Reading a Nanobody Interface: Worked Problems on a Winged Helix-Turn-Helix Target

Target, an ArnR1-like winged helix-turn-helix domain-containing protein from Methanomicrobia: MAAKNERKLEVLKFVDQEGEVTSDQLVDTFGMEVHNARMQLQRYWQAGLLYRRMINRKMKQRAYKISEKGLDRISWLEENNQTFSARMRRIVKRMGKRMIT
Starting binder, a nanobody: QVKLEESGGGLVQAGGSLRLSCAASGSVRRIPIMGWFRQAPGKEREFVADIAVYLGITYYADSVKGRFTIYRDNYKNTVYLQMNSLKPEDTAVYYCNARNPYRGEEYWGQGTQVTVSS

Modelled complex:
Amino acid sequence: MAAKNERKLEVLKFVDQEGEVTSDQLVDTFGMEVHNARMQLQRYWQAGLLYRRMINRKMKQRAYKISEKGLDRISWLEENNQTFSARMRRIVKRMGKRMIT
Amino acid sequence: QVKLEESGGGLVQAGGSLRLSCAASGSVRRIPIMGWFRQAPGKEREFVADIAVYLGITYYADSVKGRFTIYRDNYKNTVYLQMNSLKPEDTAVYYCNARNPYRGEEYWGQGTQVTVSS
């Protein structure tokens, strides 16, 4: 439950900050499997959190942007998820101690 | 290809302020975590500050809490470190860092010198 909400919040904020995204951008940014990235965006669109448009009919490629309901969901998740902060702190601390040349 | 470019370093008197900038280009535009590290001569590189770029969550080393602020400009893909109430102990080369923990990727800038005189 908490891990699912953490991913949802980060992905929704990513869509908001990028303006409009495709599933390939989720793959590139979050290391998602292609099928999972497509299904996540589809689920968010079905829930009314994203608008979508066809950008390539032959390839069935869609682009997504945040909806008003999506912005409300971001606000709710931020207010109601202290666990995200704790998880992200651990990730940053561990990664930040290493130097890669 | 990923490139991090730091700027804003220099010489400043104790008690003064500086703002460092780290501009990201290429695929670094979409890296989830960015931050600053520093290394004084003869010392190990140490963590200064991080930001989770999309979530907006920040973290600070105890030695800089209350004096330094990390923040992001979404439009420029630039991360800033505002350094206030500078002390001679803050003298170091400051390095920009970008990390993608989901992909196991990490990138470093070349560093910018900050010198705080008494």
């Amino acid at each position: 439950m908490a891990a699912k909400n953490e991913r949802k919040l980060e992905v929704l904020k990513f869509v908001d900050q990028e303006g409009e995204v495709t599933s390939d951008q989720l793959v590139d940014t979050f290391g998602m499997e292609v099928h999972n990235a497509r299904m996540q965006l589809q689920r968010y669109w079905q829930a009314g959190l994203l608008y979508r448009r066809m950008i390539n009919r032959k390839m069935k490629q869609r682009a997504y942007k945040i909806s008003e309901k999506g912005l409300d969901r971001i606000s709710w998740l931020e207010e109601n998820n202290q666990t995200f902060s704790a998880r992200m702190r651990r990730i940053v601390k561990r990664m930040g101690k290493r130097m890669i040349t | 290809q990923v490139k991090l470019e730091e700027s804003g370093g220099g010489l400043v008197q104790a008690g003064g302020s500086l703002r460092l900038s780290c501009a990201a280009s290429g695929s670094v535009r979409r890296i989830p975590i960015m931050g600053w590290f520093r290394q004084a001569p003869g010392k190990e590189r140490e963590f200064v500050a991080d930001i989770a770029v999309y979530l907006g969550i920040t973290y600070y080393a105890d030695s800089v809490k209350g004096r330094f602020t990390i923040y992001r400009d979404n439009y420029k893909n630039t991360v800033y470190l505002q350094m206030n109430s500078l002390k001679p102990e803050d003298t170091a080369v400051y390095y920009c860092n970008a990390r993608n923990p989901y992909r196991g990727e990490e990138y470093w800038g070349q560093g910018t010198q900050v010198t705080v005189s008494s």

Both chains are numbered sequentially as shown, so binder numbers do not follow an antibody scheme. Every structure here, and every verdict on binding, is computed from modelled complexes; nothing has been measured.

In the starting model, the binder covers two neighbouring areas of the target. The first is helical and mixes greasy, aromatic and acidic residues: Leu9, Glu10, Phe14, Gln17 and Glu18, with Val27 to Phe30 close by. Binder Arg30 (CDR1), Tyr54 and Leu55 (CDR2), and Tyr102 and Arg103 (CDR3) work here. The second runs from Met88 and Val92 on a helix into the tail around Met95, Gly96, Met99 and Ile100. Binder Ile33, Ile57, Tyr59, Arg99 and Glu106 meet it. Each step below tests swaps on the current lead, the best design so far.

1. Problem: The swaps are Pro32→Arg/Val53→Leu/Glu106→Trp, in CDR1, CDR2 and CDR3. Pro32 only grazes the target's Glu10 and Thr29, Val53 grazes Gln17, and Glu106 rests against Ile100. Is this trio expected to increase the affinity of the binder for the target? Solution: No; a large decrease is expected, and the starting design remains the current lead. The model settles on no dependable placement, so there are no new contacts to read. Trp is much bulkier than Glu, and crowding may contribute, but the three swaps cannot be separated.

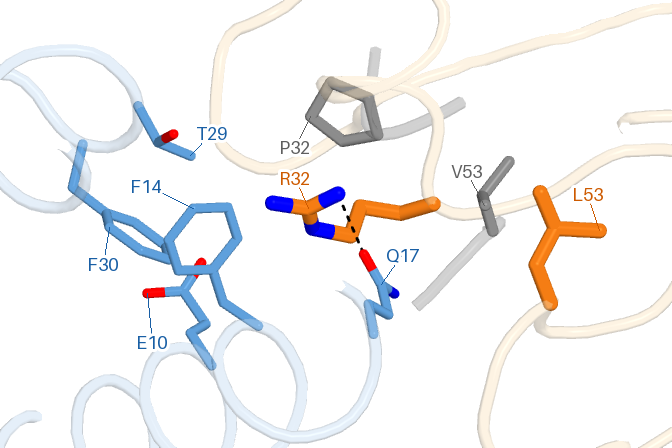
Close-up of Pro32→Arg and Val53→Leu, old side chains gray and new ones orange, with the target's Glu10, Phe14, Gln17, Thr29 and Phe30 in blue. Each close-up shows one of several predicted models, with close polar atoms joined by dashes; the text follows the consensus of the predictions, so the two can differ.

2. Problem: Two CDR3 swaps come together, Arg99→Lys/Glu106→Gln. Arg99 lies against the target's Met95, and Glu106 against Ile100. Does the pair strengthen the binding of the binder to the target? Solution: Yes, it is predicted to strengthen binding, and both swaps carry forward in the new current lead. Lys99 now touches Val92 as well as Met95, while the Gln106 side chain hydrogen-bonds to the backbone of Met95. Gln keeps polarity without Glu's negative charge, which may suit this spot, though neither swap is tested alone.

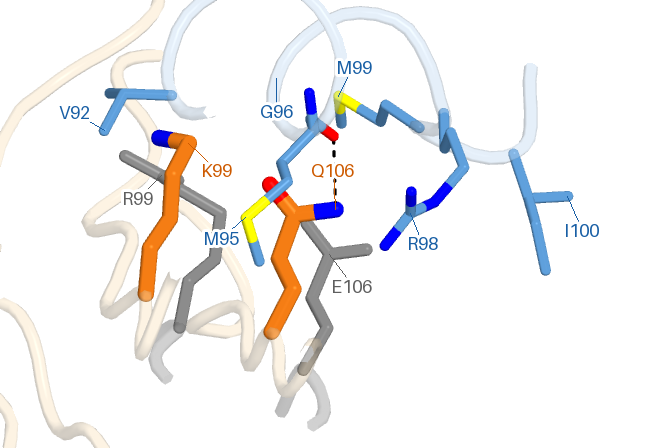
Close-up of Arg99→Lys and Glu106→Gln beside the target's Val92, Met95, Gly96, Arg98, Met99 and Ile100.

3. Problem: Gln106→Asp changes the CDR3 residue whose side chain hydrogen-bonds to the backbone of the target's Met95. If the Gln106→Asp variant were made, would it lose grip on the target? Solution: Yes, its grip would be expected to loosen, so Gln106 stays. Asp106 still lies against Met95, but the hydrogen bond is gone. Asp is shorter than Gln and negatively charged, and either difference could explain the loss.

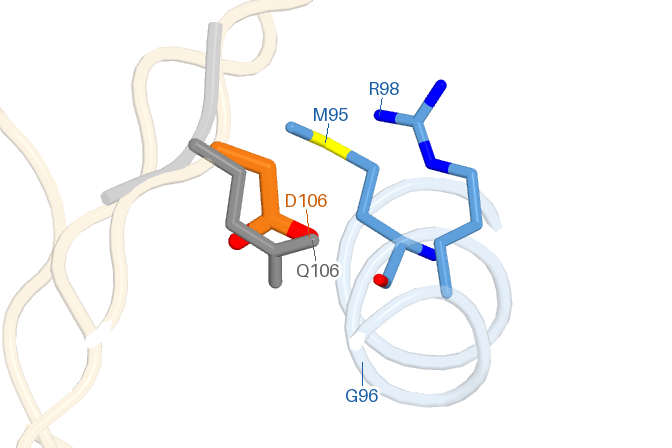
Close-up of Gln106→Asp with the target's Met95, Gly96 and Arg98.

4. Problem: Pro101→Leu alters a CDR3 residue that sits against the target's Met95. How would binding to the target shift if the binder took on this swap? Solution: It would probably weaken, and by a lot; the current lead is unchanged. No trustworthy arrangement emerges for Leu101. Since Leu is also greasy, lost hydrophobic character is an unlikely cause; its greater size and flexibility compared with Pro may be what the loop tolerates poorly.

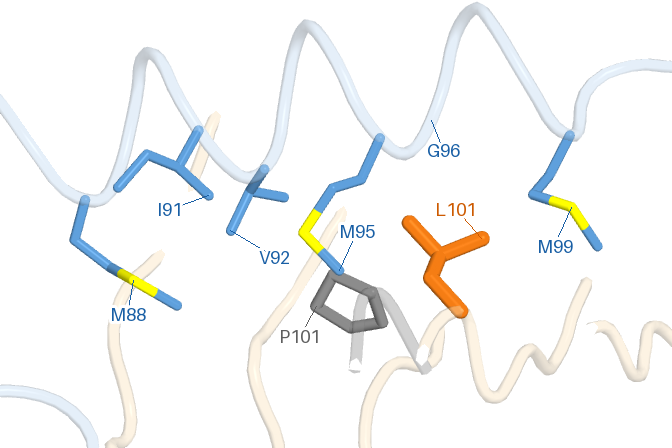
Close-up of Pro101→Leu with the target's Met88, Ile91, Val92, Met95, Gly96 and Met99.

5. Problem: Tyr59→Leu replaces a CDR2 aromatic that rests on the target's Arg89. Is Tyr59→Leu expected to increase the affinity of the binder for the target? Solution: No; no real change is expected, and the current lead keeps Tyr59. Leu59 touches Arg89, Val92 and Lys93. Elsewhere, Phe37 gains Ile100, Lys99 trades Met95 for Gly96 and Met99, and Trp108 lets go of Met99. These gains and losses may roughly cancel, suggesting that an aromatic ring is not essential here.

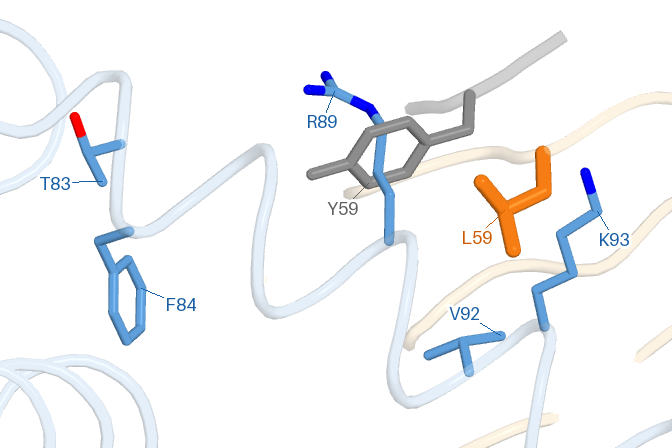
Close-up of Tyr59→Leu with the target's Thr83, Phe84, Arg89, Val92 and Lys93.

6. Problem: Pro32→Ser/Ile57→Val/Tyr102→Trp touches all three CDRs. Pro32 still only grazes Glu10 and Thr29 of the target, Ile57 packs against Phe84, and Tyr102 hydrogen-bonds to Glu10 while covering Glu10 and Phe30. Does this trio strengthen the binding of the binder to the target? Solution: No, binding is predicted to get much weaker, and none of the swaps is kept. The new complex cannot be placed with confidence. Trp is aromatic like Tyr but larger and without its hydroxyl, which could matter beside Glu10; the blame cannot be assigned to one swap.

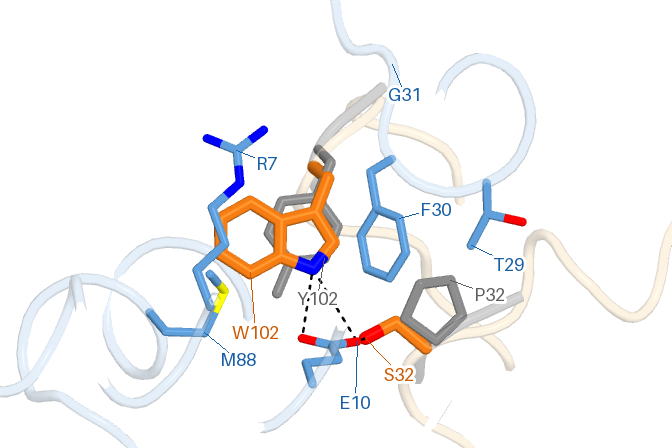
Close-up of Tyr102→Trp and Pro32→Ser with the target's Arg7, Glu10, Phe30, Thr29, Gly31 and Met88.

7. Problem: Arg30→Trp changes a CDR1 residue that covers the target's Phe14 and Glu18 and forms a salt bridge with Glu18. If the Arg30→Trp variant were made, would it lose grip on the target? Solution: Yes, its grip would be expected to loosen greatly, and Arg30 stays. Trp30 has no reliable modelled position. It offers an aromatic surface but no positive charge, so losing the partner of acidic Glu18 is a likely reason.

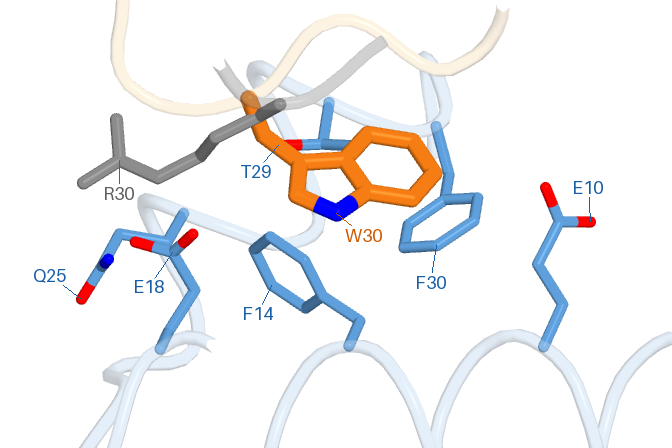
Close-up of Arg30→Trp with the target's Glu10, Phe14, Glu18, Gln25, Thr29 and Phe30.

8. Problem: Arg30→Gln/Tyr54→Trp pairs a CDR1 swap with one in CDR2. Arg30 holds its salt bridge to the target's Glu18; Tyr54 packs on Phe14 and Gln17, and its backbone hydrogen-bonds to Gln17. How would binding to the target shift if the binder took on both? Solution: It would likely weaken, again by a large margin, and the current lead stands. The contacts of the new pair remain unresolved. Gln is polar but uncharged, so it cannot replace the salt bridge; Trp54 may add to the problem, but the pair does not show how much.

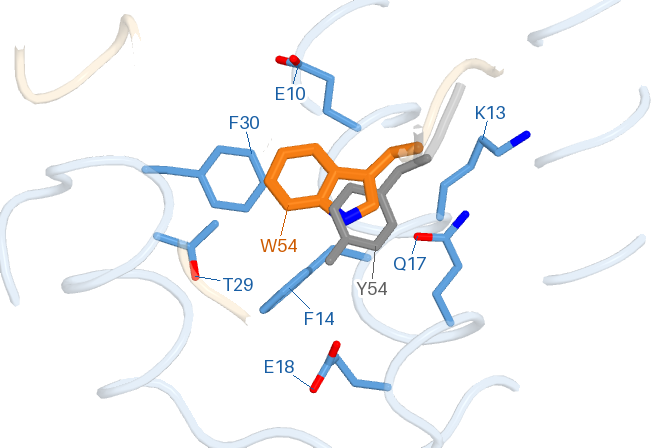
Close-up of Tyr54→Trp with the target's Glu10, Lys13, Phe14, Gln17, Glu18, Thr29 and Phe30.

9. Problem: Ile57→Leu/Tyr102→Leu/Gly104→Ser combines one CDR2 swap with two in CDR3. Ile57 packs on the target's Phe84, Tyr102 bonds to Glu10 and covers Phe30, and Gly104 has no steady contact. Is this trio expected to increase the affinity of the binder for the target? Solution: No; a large decrease is expected, and nothing is carried forward. The model offers no firm pose. Leu102 would lack both the ring and the hydroxyl of Tyr, a plausible cause, though the other two swaps are not ruled out.

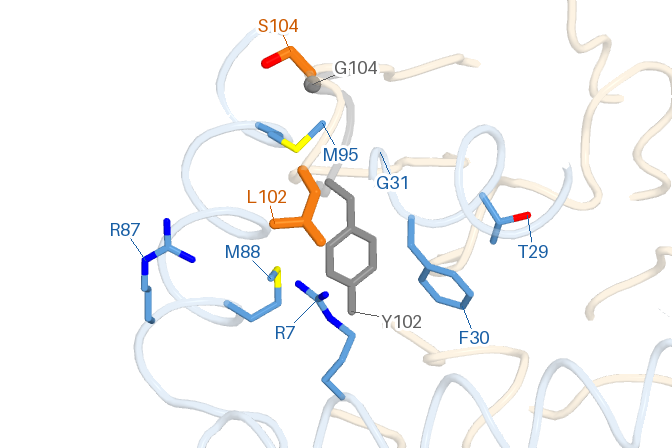
Close-up of Tyr102→Leu and Gly104→Ser, laid onto the earlier design's pose, with the target's Arg7, Thr29, Phe30, Gly31, Arg87, Met88 and Met95.

10. Problem: Pro32→Ile acts alone on the CDR1 residue that merely brushes the target's Glu10 and Thr29. Does Pro32→Ile strengthen the binding of the binder to the target? Solution: Yes, it is predicted to strengthen binding, and Ile32 joins the current lead. It packs on Phe30, a reasonable match of greasy side chain to aromatic ring. Nearby, Arg29 takes over the salt bridge with Glu18 and its backbone hydrogen-bonds to Thr29. Arg30 gives up Phe14 and Glu18, and Tyr54 loses its backbone bond to Gln17.

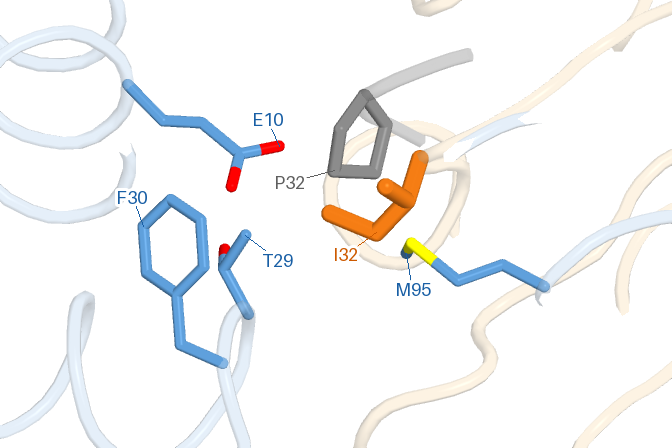
Close-up of Pro32→Ile with the target's Glu10, Thr29, Phe30 and Met95.

11. Problem: Ile32→Phe/Gln106→Glu joins CDR1 and CDR3 swaps. Ile32 packs on the target's Phe30. Gln106 now lies on Met99, its side chain hydrogen-bonding to that residue's backbone. If this variant were made, would it lose grip on the target? Solution: Yes, its grip would be expected to loosen greatly, so both old residues stay. Phe32 actually touches more, reaching Glu10, Thr29 and Phe30, but Glu106 only grazes Met95. Arg29 also loses its backbone bond to Thr29, and Arg30 its packing on Asp28. The weakened hold at 106 may contribute, but the pair leaves the cause open.

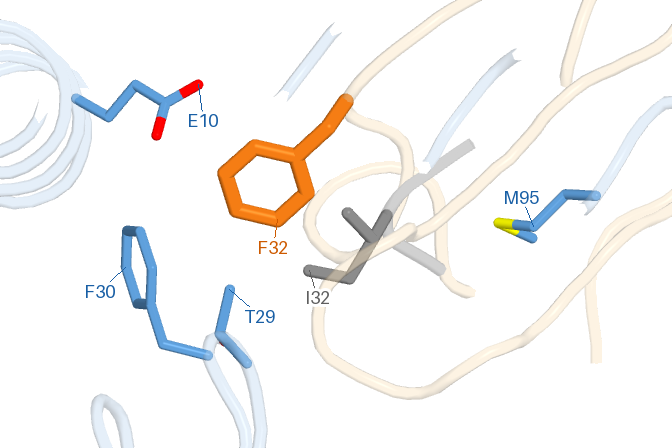
Close-up of Ile32→Phe with the target's Glu10, Thr29, Phe30 and Met95.

12. Problem: Arg30→Lys/Ile32→Trp places two swaps close together in CDR1. In the current lead, Arg30 packs on the target's Asp28, forms a salt bridge with it and has a side-chain hydrogen bond to its backbone; Ile32 packs on Phe30. How would binding to the target shift if the binder took on both? Solution: It would likely weaken a great deal, and the current lead holds. No settled contacts can be described. Lys keeps the positive charge, so charge loss is not the explanation; the much larger Trp32 may crowd the site, but neither swap is isolated.

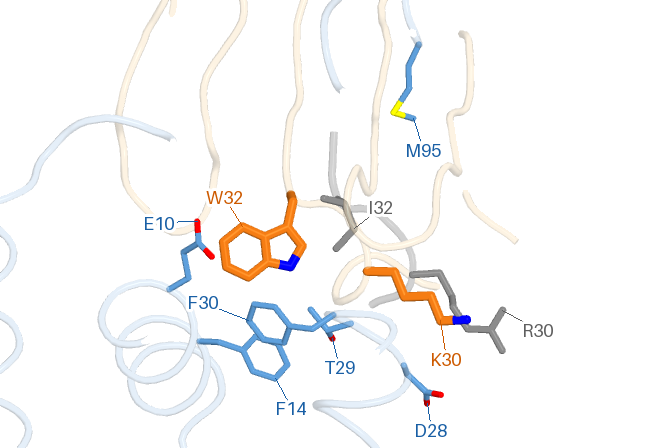
Close-up of Ile32→Trp and Arg30→Lys with the target's Glu10, Phe14, Asp28, Thr29, Phe30 and Met95.

13. Problem: Pro101→Met returns to the CDR3 proline that lies against the target's Met95. Is Pro101→Met expected to increase the affinity of the binder for the target? Solution: No; a large decrease is expected, and Pro101 remains. The modelled placement is too uncertain to interpret. Met, like Leu before it, is greasy but larger and more flexible than Pro, which fits the idea that this position needs proline's compact, rigid shape.

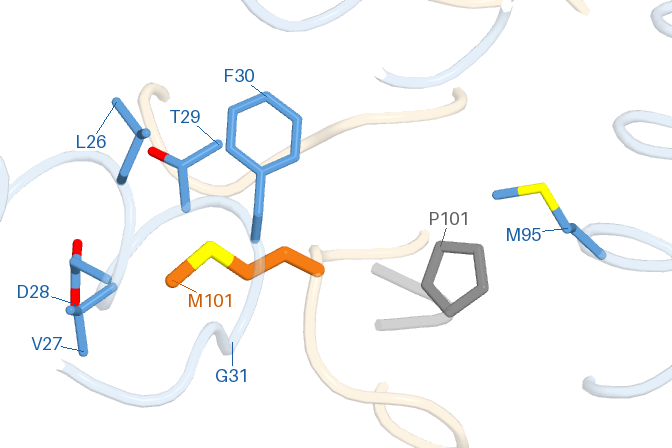
Close-up of Pro101→Met, laid onto the earlier design's pose, with the target's Leu26, Val27, Asp28, Thr29, Phe30, Gly31 and Met95.

14. Problem: Arg29→Asn/Tyr54→Asn/Thr58→Tyr spans CDR1 and CDR2. Arg29 has a salt bridge with the target's Glu18 and a backbone bond to Thr29; Tyr54 packs on Phe14 and Gln17; the backbone of Thr58 bonds to Arg89. Does this trio strengthen the binding of the binder to the target? Solution: No, binding is predicted to get much weaker, and all three swaps are dropped. Asn29 finds Phe14, Asp28 and Thr29 but, being uncharged, loses the salt bridge. Asn54 only grazes its neighbours, Tyr58 makes no steady contact, and Arg30 loses its bond to Asp28's backbone. The losses fit the outcome without ranking the swaps.

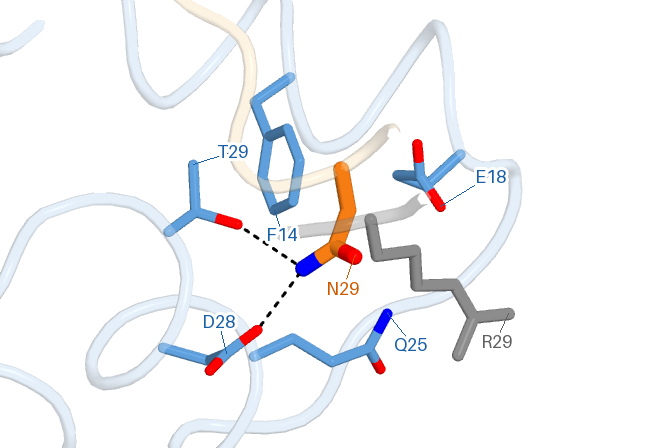
Close-up of Arg29→Asn with the target's Phe14, Glu18, Gln25, Asp28 and Thr29.

15. Problem: Pro101→Leu/Gly104→Asn/Gln106→Asp falls entirely in CDR3. Pro101 packs on the target's Met95, Gly104 skims Met99, and Gln106 packs on Met99 and bonds to its backbone. If this variant were made, would it lose grip on the target? Solution: Yes, its grip would be expected to loosen greatly, and the current lead is untouched. The model gives no clear view of the new contacts. Leu101 and Asp106 each looked unfavorable alone on an earlier lead, so they are likely contributors; the effect of Asn104 is unknown.

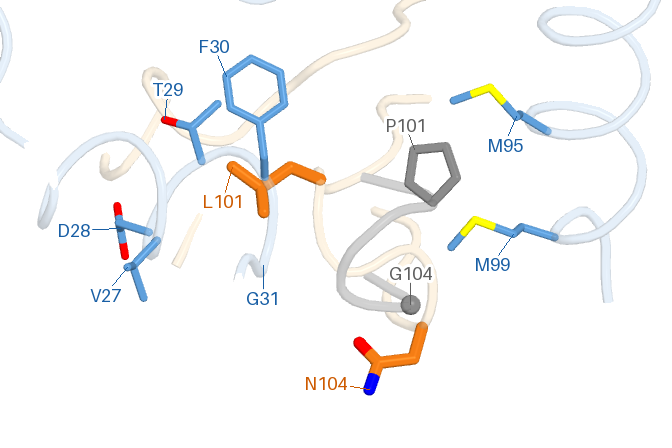
Close-up of Pro101→Leu and Gly104→Asn, laid onto the earlier design's pose, with the target's Val27, Asp28, Thr29, Phe30, Gly31, Met95 and Met99.

16. Problem: Tyr102→Asn, alone, changes the CDR3 residue that hydrogen-bonds to the target's Glu10 and packs on Glu10, Phe30 and Met95. How would binding to the target shift if the binder took on Tyr102→Asn? Solution: It would likely weaken sharply, so Tyr102 stays. Asn102 has no dependable contacts to report. It is polar but small and has no aromatic ring, so losing the broad packing surface of Tyr is a likely reason.

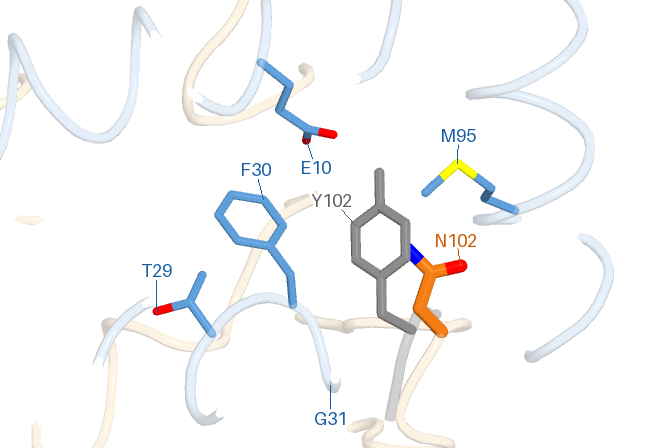
Close-up of Tyr102→Asn, laid onto the earlier design's pose, with the target's Glu10, Thr29, Phe30, Gly31 and Met95.

17. Problem: Asp50→Gly/Gly104→Phe/Gln106→Met combines one CDR2 swap with two in CDR3. Asp50 brushes the target's Val92 and Gly96, Gly104 brushes Met99, and Gln106 packs on Met99 and bonds to its backbone. Is this trio expected to increase the affinity of the binder for the target? Solution: Yes, an increase is expected, and all three swaps enter the current lead. The pose shifts. Met106 packs on Met95, Gly96 and Lys97, Ile33 gains Met88, and Phe37 gains Lys93 and Met95. Gly50 only brushes Val92, Phe104 has no steady contact, and Arg30 loses its bond to Asp28's backbone. Greasy Met106 beside Met95 is a plausible help, but the trio shares the credit.

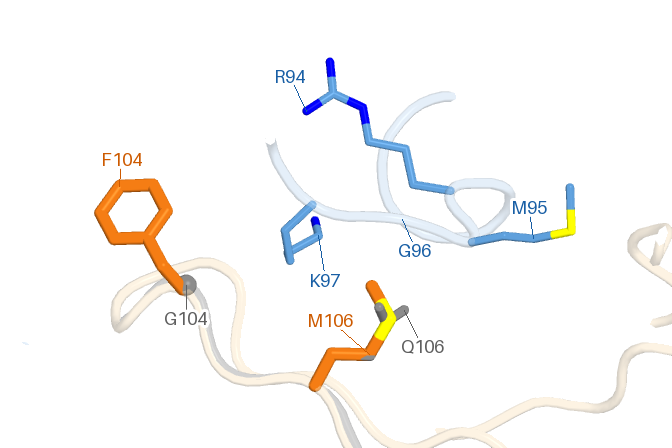
Close-up of Gln106→Met and Gly104→Phe, the old binder laid onto the new pose, with the target's Arg94, Met95, Gly96 and Lys97.

The best design overall is the lead from step 17. It differs from the start by Pro32→Ile, Asp50→Gly, Arg99→Lys, Gly104→Phe and Glu106→Met, and is predicted to bind far better than the start.

Best design: QVKLEESGGGLVQAGGSLRLSCAASGSVRRIIIMGWFRQAPGKEREFVAGIAVYLGITYYADSVKGRFTIYRDNYKNTVYLQMNSLKPEDTAVYYCNAKNPYRFEMYWGQGTQVTVSS

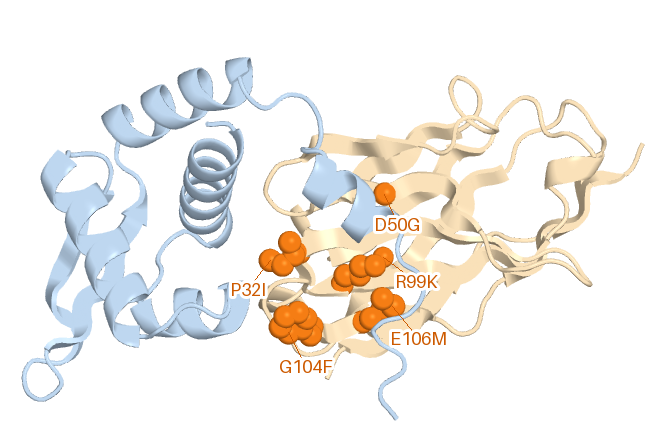
The whole final complex, target pale blue and binder pale orange, with the side chains that differ from the start as orange spheres.

What this target wants from a binder

The predictions favor positive charge in CDR1 facing the target's acidic residues. In the final model, Arg29 pairs with Glu18 and Arg30 with Asp28. Trp at 30 is much weaker by itself; Gln and Lys there, and Asn at 29, fail only in company, so they are less certain. Between these arginines and Ile33, position 32 favors a mid-sized greasy residue: Ile improves on Pro by itself and packs on Phe30. Phe and Trp were tried there only alongside other swaps.

In CDR3, Tyr102 looks central, with a ring for Phe30 and a hydrogen bond to Glu10. Asn alone costs a great deal, and Trp and Leu do badly in combinations. Pro101 is best left alone, since Leu and Met each look much worse. Position 106 favors an uncharged side chain of good reach: Gln and then Met arrive with improvements, though never alone, while Asp alone is weaker. Lys99 also arrives with a partner swap; in the final model it packs on Ile91 and Arg94.

In CDR2, Tyr54 packs on Phe14 and Gln17, and Leu55 on Glu6, Leu9 and Glu10. Replacements for Tyr54 fail only in combinations, and Leu55 is never varied. Position 59 is more forgiving, with Tyr and Leu about equal when compared. Avoid, above all, giving up the aromatic at 102, the proline at 101 or the charge at 30, and be wary of an acid at 106.